Side-chain replacements in a minibinder against an MpsC domain protein

The target is the Na+-translocating membrane potential-generating system MpsC domain-containing protein from Pseudobacteroides.

Target sequence: MIKRQIEAKISDAVSKFETEVYGKGPKSIRTIISQDLIIIRTGNIISLAQRKIAENIEGIKQIKEFKVTQFEATKDYLKDLVIKIVNCDVISSHYETSTKTGENLIILAMRENIEEKFIVR

Starting binder sequence: SVRDEARRQVDIGERLLRNSEGPDADYLRNALNILRQMIELEDDEAEIKGPLYVARELVRRIREAQEEALQ

Predicted starting complex, target first:
Amino acid sequence: MIKRQIEAKISDAVSKFETEVYGKGPKSIRTIISQDLIIIRTGNIISLAQRKIAENIEGIKQIKEFKVTQFEATKDYLKDLVIKIVNCDVISSHYETSTKTGENLIILAMRENIEEKFIVR
Amino acid sequence: SVRDEARRQVDIGERLLRNSEGPDADYLRNALNILRQMIELEDDEAEIKGPLYVARELVRRIREAQEEALQ
Repeated sequence: MIKRQIEAKISDAVSKFETEVYGKGPKSIRTIISQDLIIIRTGNIISLAQRKIAENIEGIKQIKEFKVTQFEATKDYLKDLVIKIVNCDVISSHYETSTKTGENLIILAMRENIEEKFIVR
Repeated sequence: SVRDEARRQVDIGERLLRNSEGPDADYLRNALNILRQMIELEDDEAEIKGPLYVARELVRRIREAQEEALQ
């Protein structure tokens, strides 16, 4: 299975998870495998409530803290999902979010070089 | 409804927080603050499902930790 096929499989699984859990999948999703990193970038529509809450700096902080909380509450499931697809353990996970654009960035550091695993026979 | 379930979850979580400390309690406090606001402000109930899931998961974790401490 080539790298682009694995990247697409991860994106599809993440989108399905978000649809099942949150009732709505991301507007956009892209997964990139680079060496031992799996980078998952999602773009979501910012909801009416989120826009209203984020009208001031305190609300922006609350939304960012919630996005971190949401990642922490779901990260083990996300890790397991990826582990099953690439057959490799996750060493660490990293998360960043932009309340202005609705973008989320998830970086999984894997135990081995995933890029070589699926490009090389 | 999802909004009614979310109101009940806020009540459950606030009660639990009265006797809870630590990072998961801090996460739950944040999640409930957002969930409470979304219950009032969000016109699409589907958008409440995510915050509701997060609050439920954190309550479960805190309760499991409390049960382990009693053993």

All structures and binding outcomes described here are computed, not measured.

1. True or false: compared with the starting design, replacing binder arginine 61 with glutamine changes predicted binding very little. Result: False; it deteriorates. Arg61, in helix 3, hydrogen bonds to the backbone of target Glu72 and Ala73, whereas glutamine makes no lasting contact. Binder Tyr27 and Asn30 also lose contacts. The shorter side chain probably gives up a useful hold in this pose, and the starting design is kept.

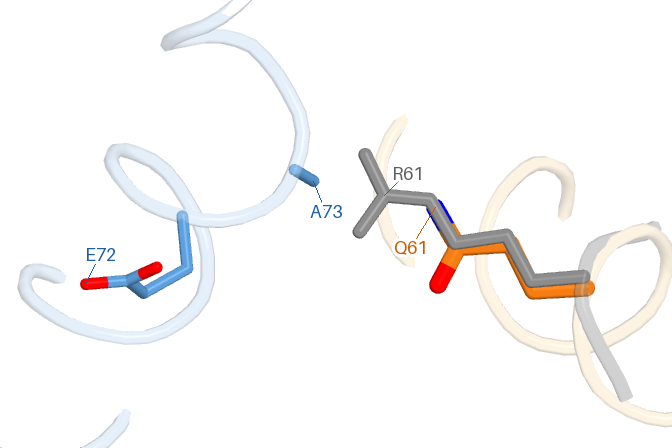
Binder arginine 61 (gray) to glutamine (orange), with target Glu72 and Ala73 in blue. Here and below, any dashes link polar atoms that lie close in one sampled model; only those that persist from model to model count as bonds in the text.

2. The bar is a binder at least as good as the best design so far. Does isoleucine 34 to tyrosine clear it? Result: Yes, and it is predicted to surpass it. In binder helix 2, Ile34 rests against target Gln62 and Phe66. Tyrosine keeps the Phe66 contact, reaches target Ile63 and hydrogen bonds to target Gln50. Binder Leu41 and Leu58 also gain contacts, with target Ile53 and Ala73 respectively. The larger ring probably fills this partly hydrophobic site better. Tyr34 is carried forward.

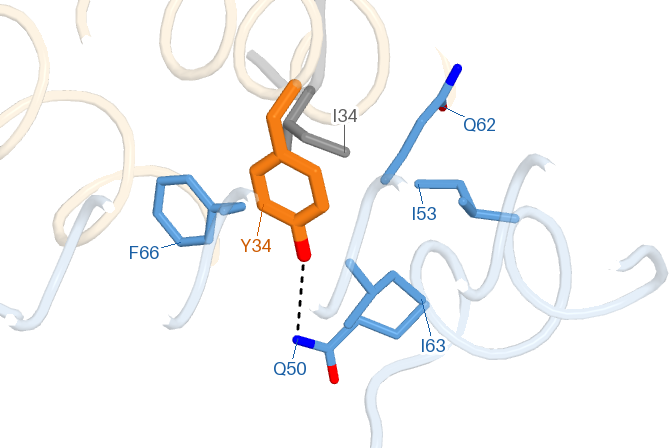
Binder isoleucine 34 to tyrosine, with target Gln50, Ile53, Gln62, Ile63 and Phe66.

3. Does leucine 58 to arginine help or hurt? Result: It hurts predicted binding. Leu58, in binder helix 3, lies against target Ala73. Arginine instead hydrogen bonds to target Thr69, while binder Tyr27 loses target Thr69 and Glu72, and binder Met38 loses target Ala49. Despite some gains elsewhere, the long, charged side chain seems to unsettle the fit.

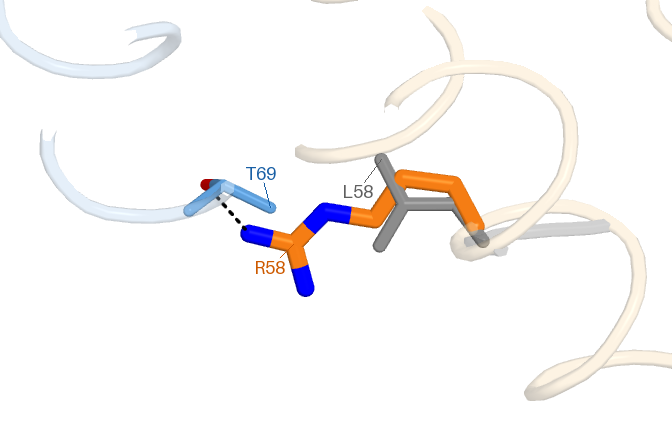
Binder leucine 58 to arginine, with target Thr69 and the old binder superimposed on the new pose.

4. True or false: compared with the best design so far, leucine 41 to glycine changes binding very little. Result: False; predicted binding deteriorates sharply. Leu41, in binder helix 2, nestles against target Ala49, Lys52 and Ile53. Glycine has no side chain to cover this patch, and neighbouring binder Glu42 loses its hydrogen bonds to the target. New bonds from binder Asp43 to the target backbone apparently cannot compensate, and glycine may also loosen the helix.

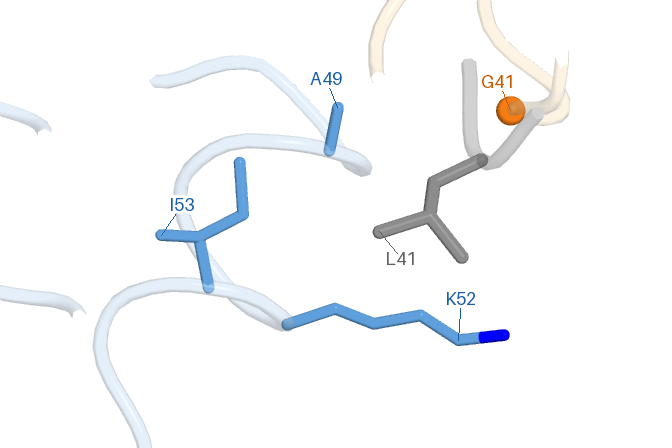
Binder leucine 41 to glycine, with target Ala49, Lys52 and Ile53.

5. Does glutamate 42 to methionine give a binder at least as good as the best design so far? Result: No, it is predicted to fall short. From a binder loop, Glu42 hydrogen bonds to target Ser47 and the backbone of target Ala49. Methionine still touches Ala49 but forms neither bond, and binder Glu47 and Lys49 lose some packing too. This site appears to need a good hydrogen bond acceptor.

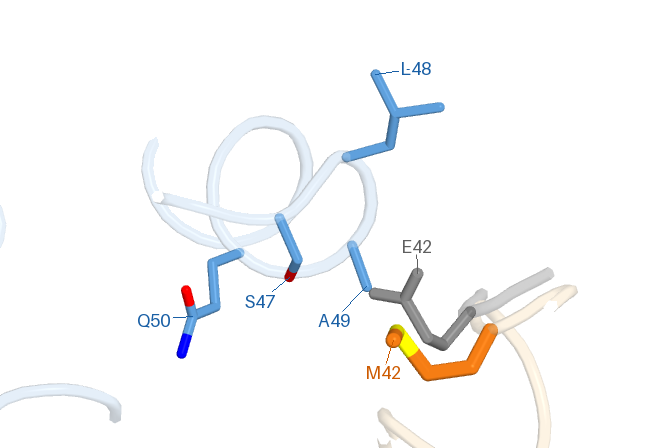
Binder glutamate 42 to methionine, with target Ser47, Leu48, Ala49 and Gln50.

6. Does tyrosine 34 to phenylalanine help or hurt? Result: Neither; modelled binding is about the same. Without its hydroxyl, the binder's ring cannot hydrogen bond to target Gln50, but it sits against that residue and still meets target Ile63 and Phe66. This suggests that the ring matters more than the bond. Tyr34 stays.

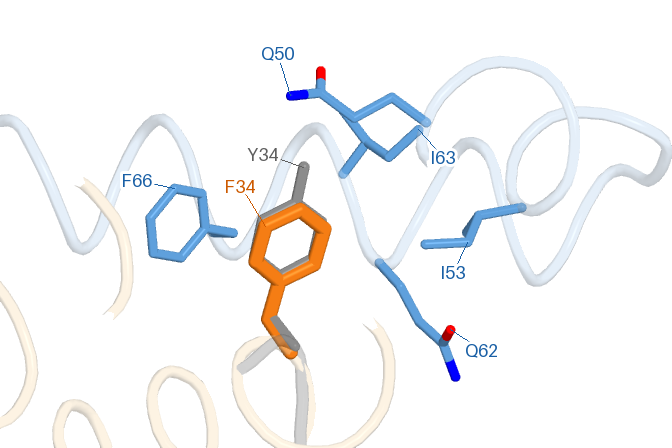
Binder tyrosine 34 to phenylalanine, with target Gln50, Ile63 and Phe66.

7. True or false: compared with the best design so far, asparagine 30 to isoleucine changes binding very little. Result: False; predicted binding improves. Asn30, in binder helix 2, formed hydrogen bonds in the starting design but now only grazes target Glu65 and Thr69. Isoleucine settles against Glu65. It may suit the nonpolar stem of that side chain, and it generally favors a helix more than asparagine does. Ile30 is carried forward alongside Tyr34.

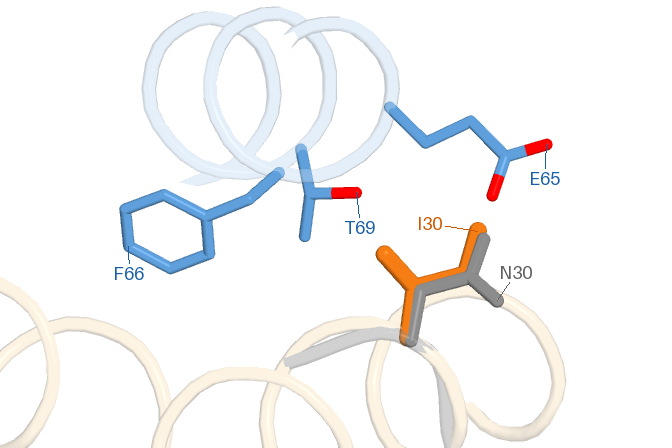
Binder asparagine 30 to isoleucine, with target Glu65, Phe66 and Thr69.

8. Does asparagine 33 to arginine meet the standard of the best design so far? Result: Yes, it is predicted to match it. Asn33, in binder helix 2, hardly reaches target Gln62. Arginine lies along Gln62 and forms a salt bridge with target Glu65. Competition from water and the cost of ordering a flexible side chain may cancel the benefit. Asn33 is retained.

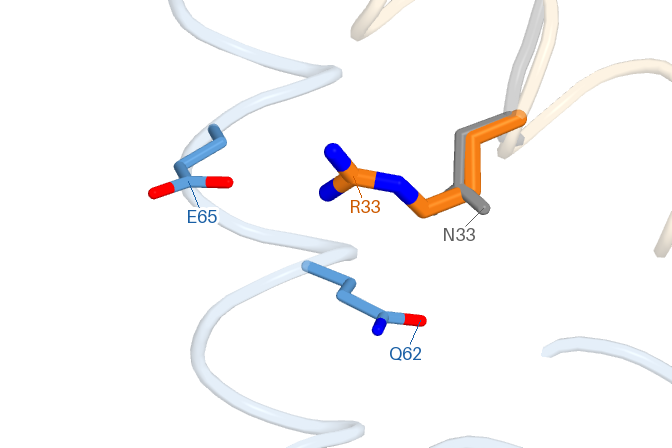
Binder asparagine 33 to arginine, with target Gln62 and Glu65.

9. Does leucine 70 to alanine help or hurt? Result: Neither, according to the prediction. This position lies at the end of binder helix 3, where neither side chain keeps in contact with the target. Both residues suit a helix, so there is probably little to gain or lose. Leu70 stays.

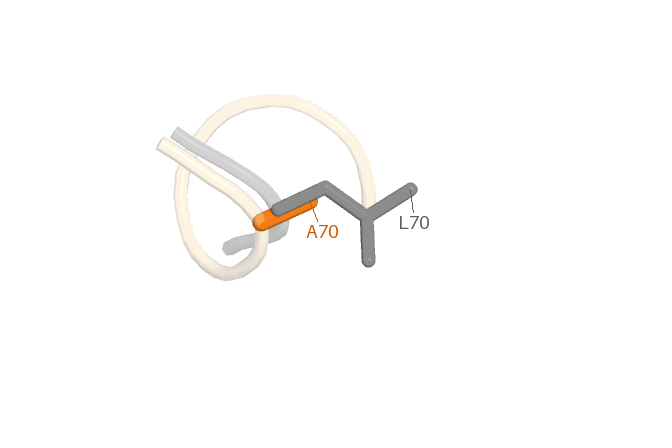
Binder leucine 70 to alanine, with no target residue near enough to be drawn.

10. True or false: compared with the best design so far, valine 54 to tyrosine changes binding very little. Result: False; computed binding deteriorates. Val54, in binder helix 3, fits against target Phe66 and Gln70. Tyrosine keeps these partners and adds target Ala73, and binder Tyr27 and Ile30 gain contacts. However, binder Tyr53 loses target Val21 and Thr74, and binder Leu58 loses Ala73. The bulky ring seems to displace its neighbours from useful positions.

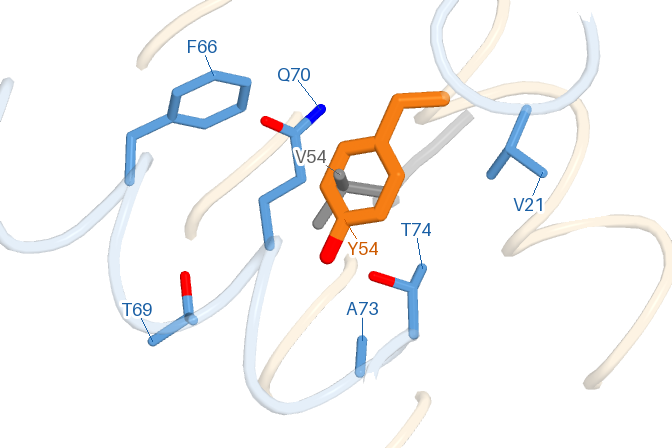
Binder valine 54 to tyrosine, with target Val21, Phe66, Gln70, Ala73 and Thr74.

11. Does glutamine 37 to leucine clear the bar set by the best design so far? Result: Yes, it is expected to match it. Gln37, in binder helix 2, touches target Ile53 and hydrogen bonds to target Gln62. Leucine keeps only Ile53, and binder Met38 and Glu42 give up some contact with target Ala49. The contacts do not explain why these losses cost so little. Gln37 is kept.

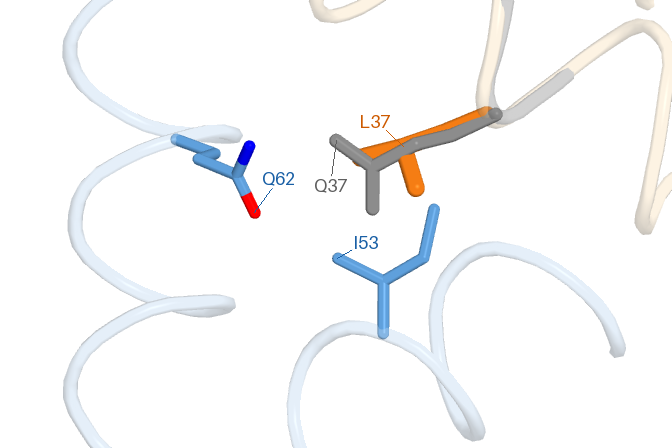
Binder glutamine 37 to leucine, with target Ile53 and Gln62.

12. With Ile30 and Tyr34 now in the binder, does arginine 61 to glutamine help or hurt? Result: Neither; predicted binding holds about level. Here Arg61 only brushes target Glu72 and Ala73, while glutamine hydrogen bonds to the Ala73 backbone. The contrast with design 1 probably arises because arginine now has little hold to lose, so the same replacement can fare differently in a new background. Arg61 remains.

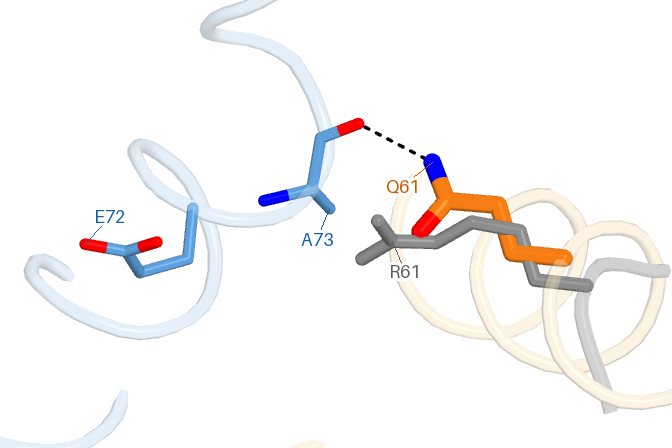
Binder arginine 61 to glutamine, with target Glu72 and Ala73.

13. True or false: compared with the best design so far, glutamate 42 to leucine changes binding very little. Result: False; modelled binding deteriorates. Like methionine at this binder loop position, leucine stays against target Ala49 but loses the hydrogen bonds to its backbone and to target Ser47. A new contact between binder Glu57 and target Ala73 does not rescue the design. Together, these replacements point to the carboxylate as the useful part of Glu42.

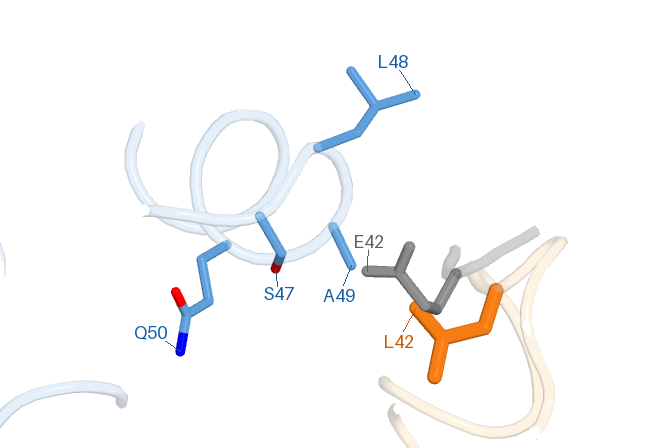
Binder glutamate 42 to leucine, with target Ser47, Leu48, Ala49 and Gln50.

14. Does isoleucine 30 to proline give a binder at least as good as the best design so far? Result: No, it is predicted to fall far short. Where Ile30 rests against target Glu65, proline scarcely reaches it. Binder Tyr27 also loses target Glu72, and binder Leu58 loses target Ala73. Proline lacks the backbone amide hydrogen that a helix uses for its own bonding, so distortion of binder helix 2 is a likely cause.

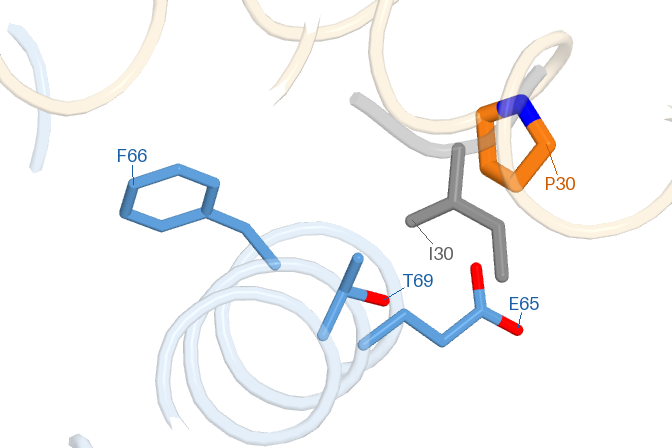
Binder isoleucine 30 to proline, with target Glu65, Phe66 and Thr69.

15. Does tyrosine 27 to aspartate help or hurt? Result: Neither; computed binding is much the same. Tyr27, in binder helix 2, lies across target Thr69 and Glu72. Aspartate keeps only Thr69, and binder Leu58 loses target Ala73. Elsewhere, binder Asp44 forms a salt bridge with target Lys24, binder Ala46 touches that lysine, and binder Gly50 makes a backbone hydrogen bond with target Tyr22. These gains may offset the losses. Tyr27 stays.

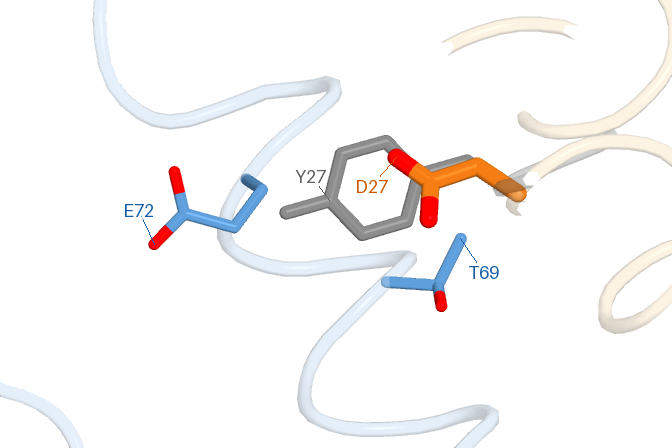
Binder tyrosine 27 to aspartate, with target Thr69 and Glu72.

16. True or false: compared with the best design so far, tyrosine 34 to histidine changes binding very little. Result: True, as modelled. Histidine preserves the hydrogen bond to target Gln50 and the contact with target Phe66. It no longer reaches target Ile63, and binder Leu41 loses target Lys52. Even a smaller, more polar aromatic ring appears adequate here. Tyr34 is retained.

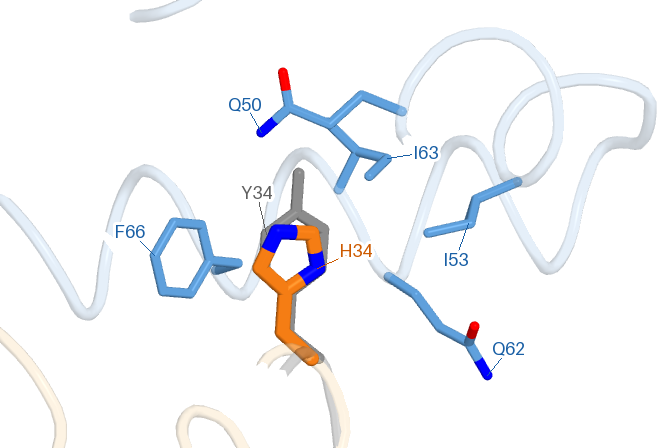
Binder tyrosine 34 to histidine, with target Gln50, Ile63 and Phe66.

17. With Ile30 now in the binder, does tyrosine 34 to phenylalanine meet the standard of the best design so far? Result: Yes, it is predicted to match it. As in design 6, phenylalanine exchanges the hydrogen bond to target Gln50 for simple packing and keeps target Ile63 and Phe66. The hydroxyl again seems dispensable, and Tyr34 stays.

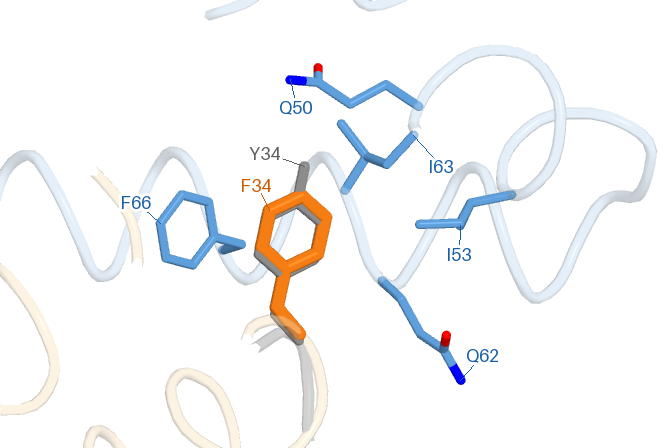
Binder tyrosine 34 to phenylalanine, with target Gln50, Ile53, Gln62, Ile63 and Phe66.

18. Does asparagine 33 to glutamine help or hurt? Result: Neither; predicted binding is about the same. Glutamine is longer but, like asparagine, only skims target Gln62. Taken with the arginine replacement, this suggests that position 33 of binder helix 2 contributes little. Asn33 is kept.

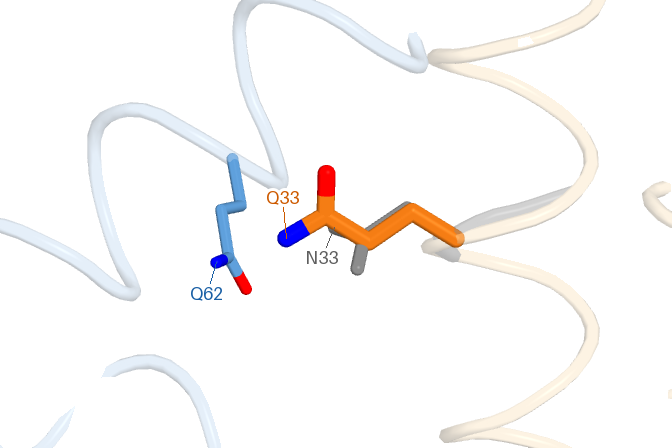
Binder asparagine 33 to glutamine, with target Gln62.

The best design overall is design 7, which combines isoleucine 34 to tyrosine with asparagine 30 to isoleucine. It is predicted to bind far better than the starting design, and its interface is modelled with confidence.

Final binder sequence: SVRDEARRQVDIGERLLRNSEGPDADYLRIALNYLRQMIELEDDEAEIKGPLYVARELVRRIREAQEEALQ

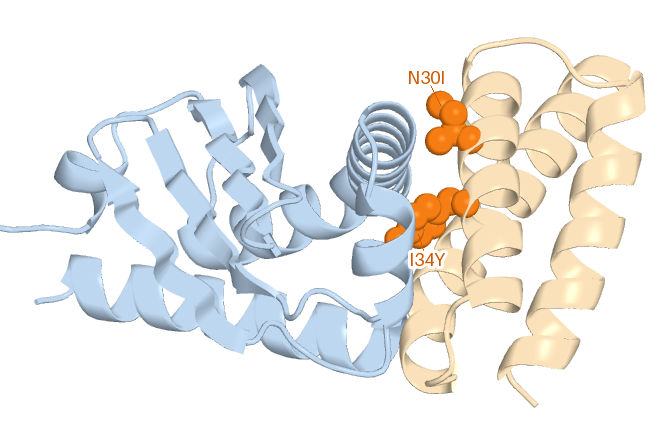
The whole final complex, with the target pale blue, the binder pale orange and the changed binder side chains, Ile30 and Tyr34, as orange spheres.

What does this target want from a binder? Along binder helix 2, the predictions favor an aromatic ring at position 34 against target Gln50 and Phe66, with tyrosine, phenylalanine and histidine faring alike. They also favor isoleucine at 30 beside target Glu65, and leucine at 41 over target Ala49, Lys52 and Ile53. In the binder loop, they favor glutamate at 42, accepting hydrogen bonds from target Ser47 and the Ala49 backbone. In binder helix 3, they favor modest hydrophobic side chains: Val54 against target Phe66 and Gln70, and Leu58 against target Ala73.

Binder positions 27, 33, 37 and 70 tolerate the replacements tried, as does 61 once Ile30 and Tyr34 are present. The predictions argue most strongly against proline at 30 and glycine at 41. They also disfavor nonpolar side chains at 42, and tyrosine at 54 or arginine at 58, whose new contacts seem to come at their neighbours' expense.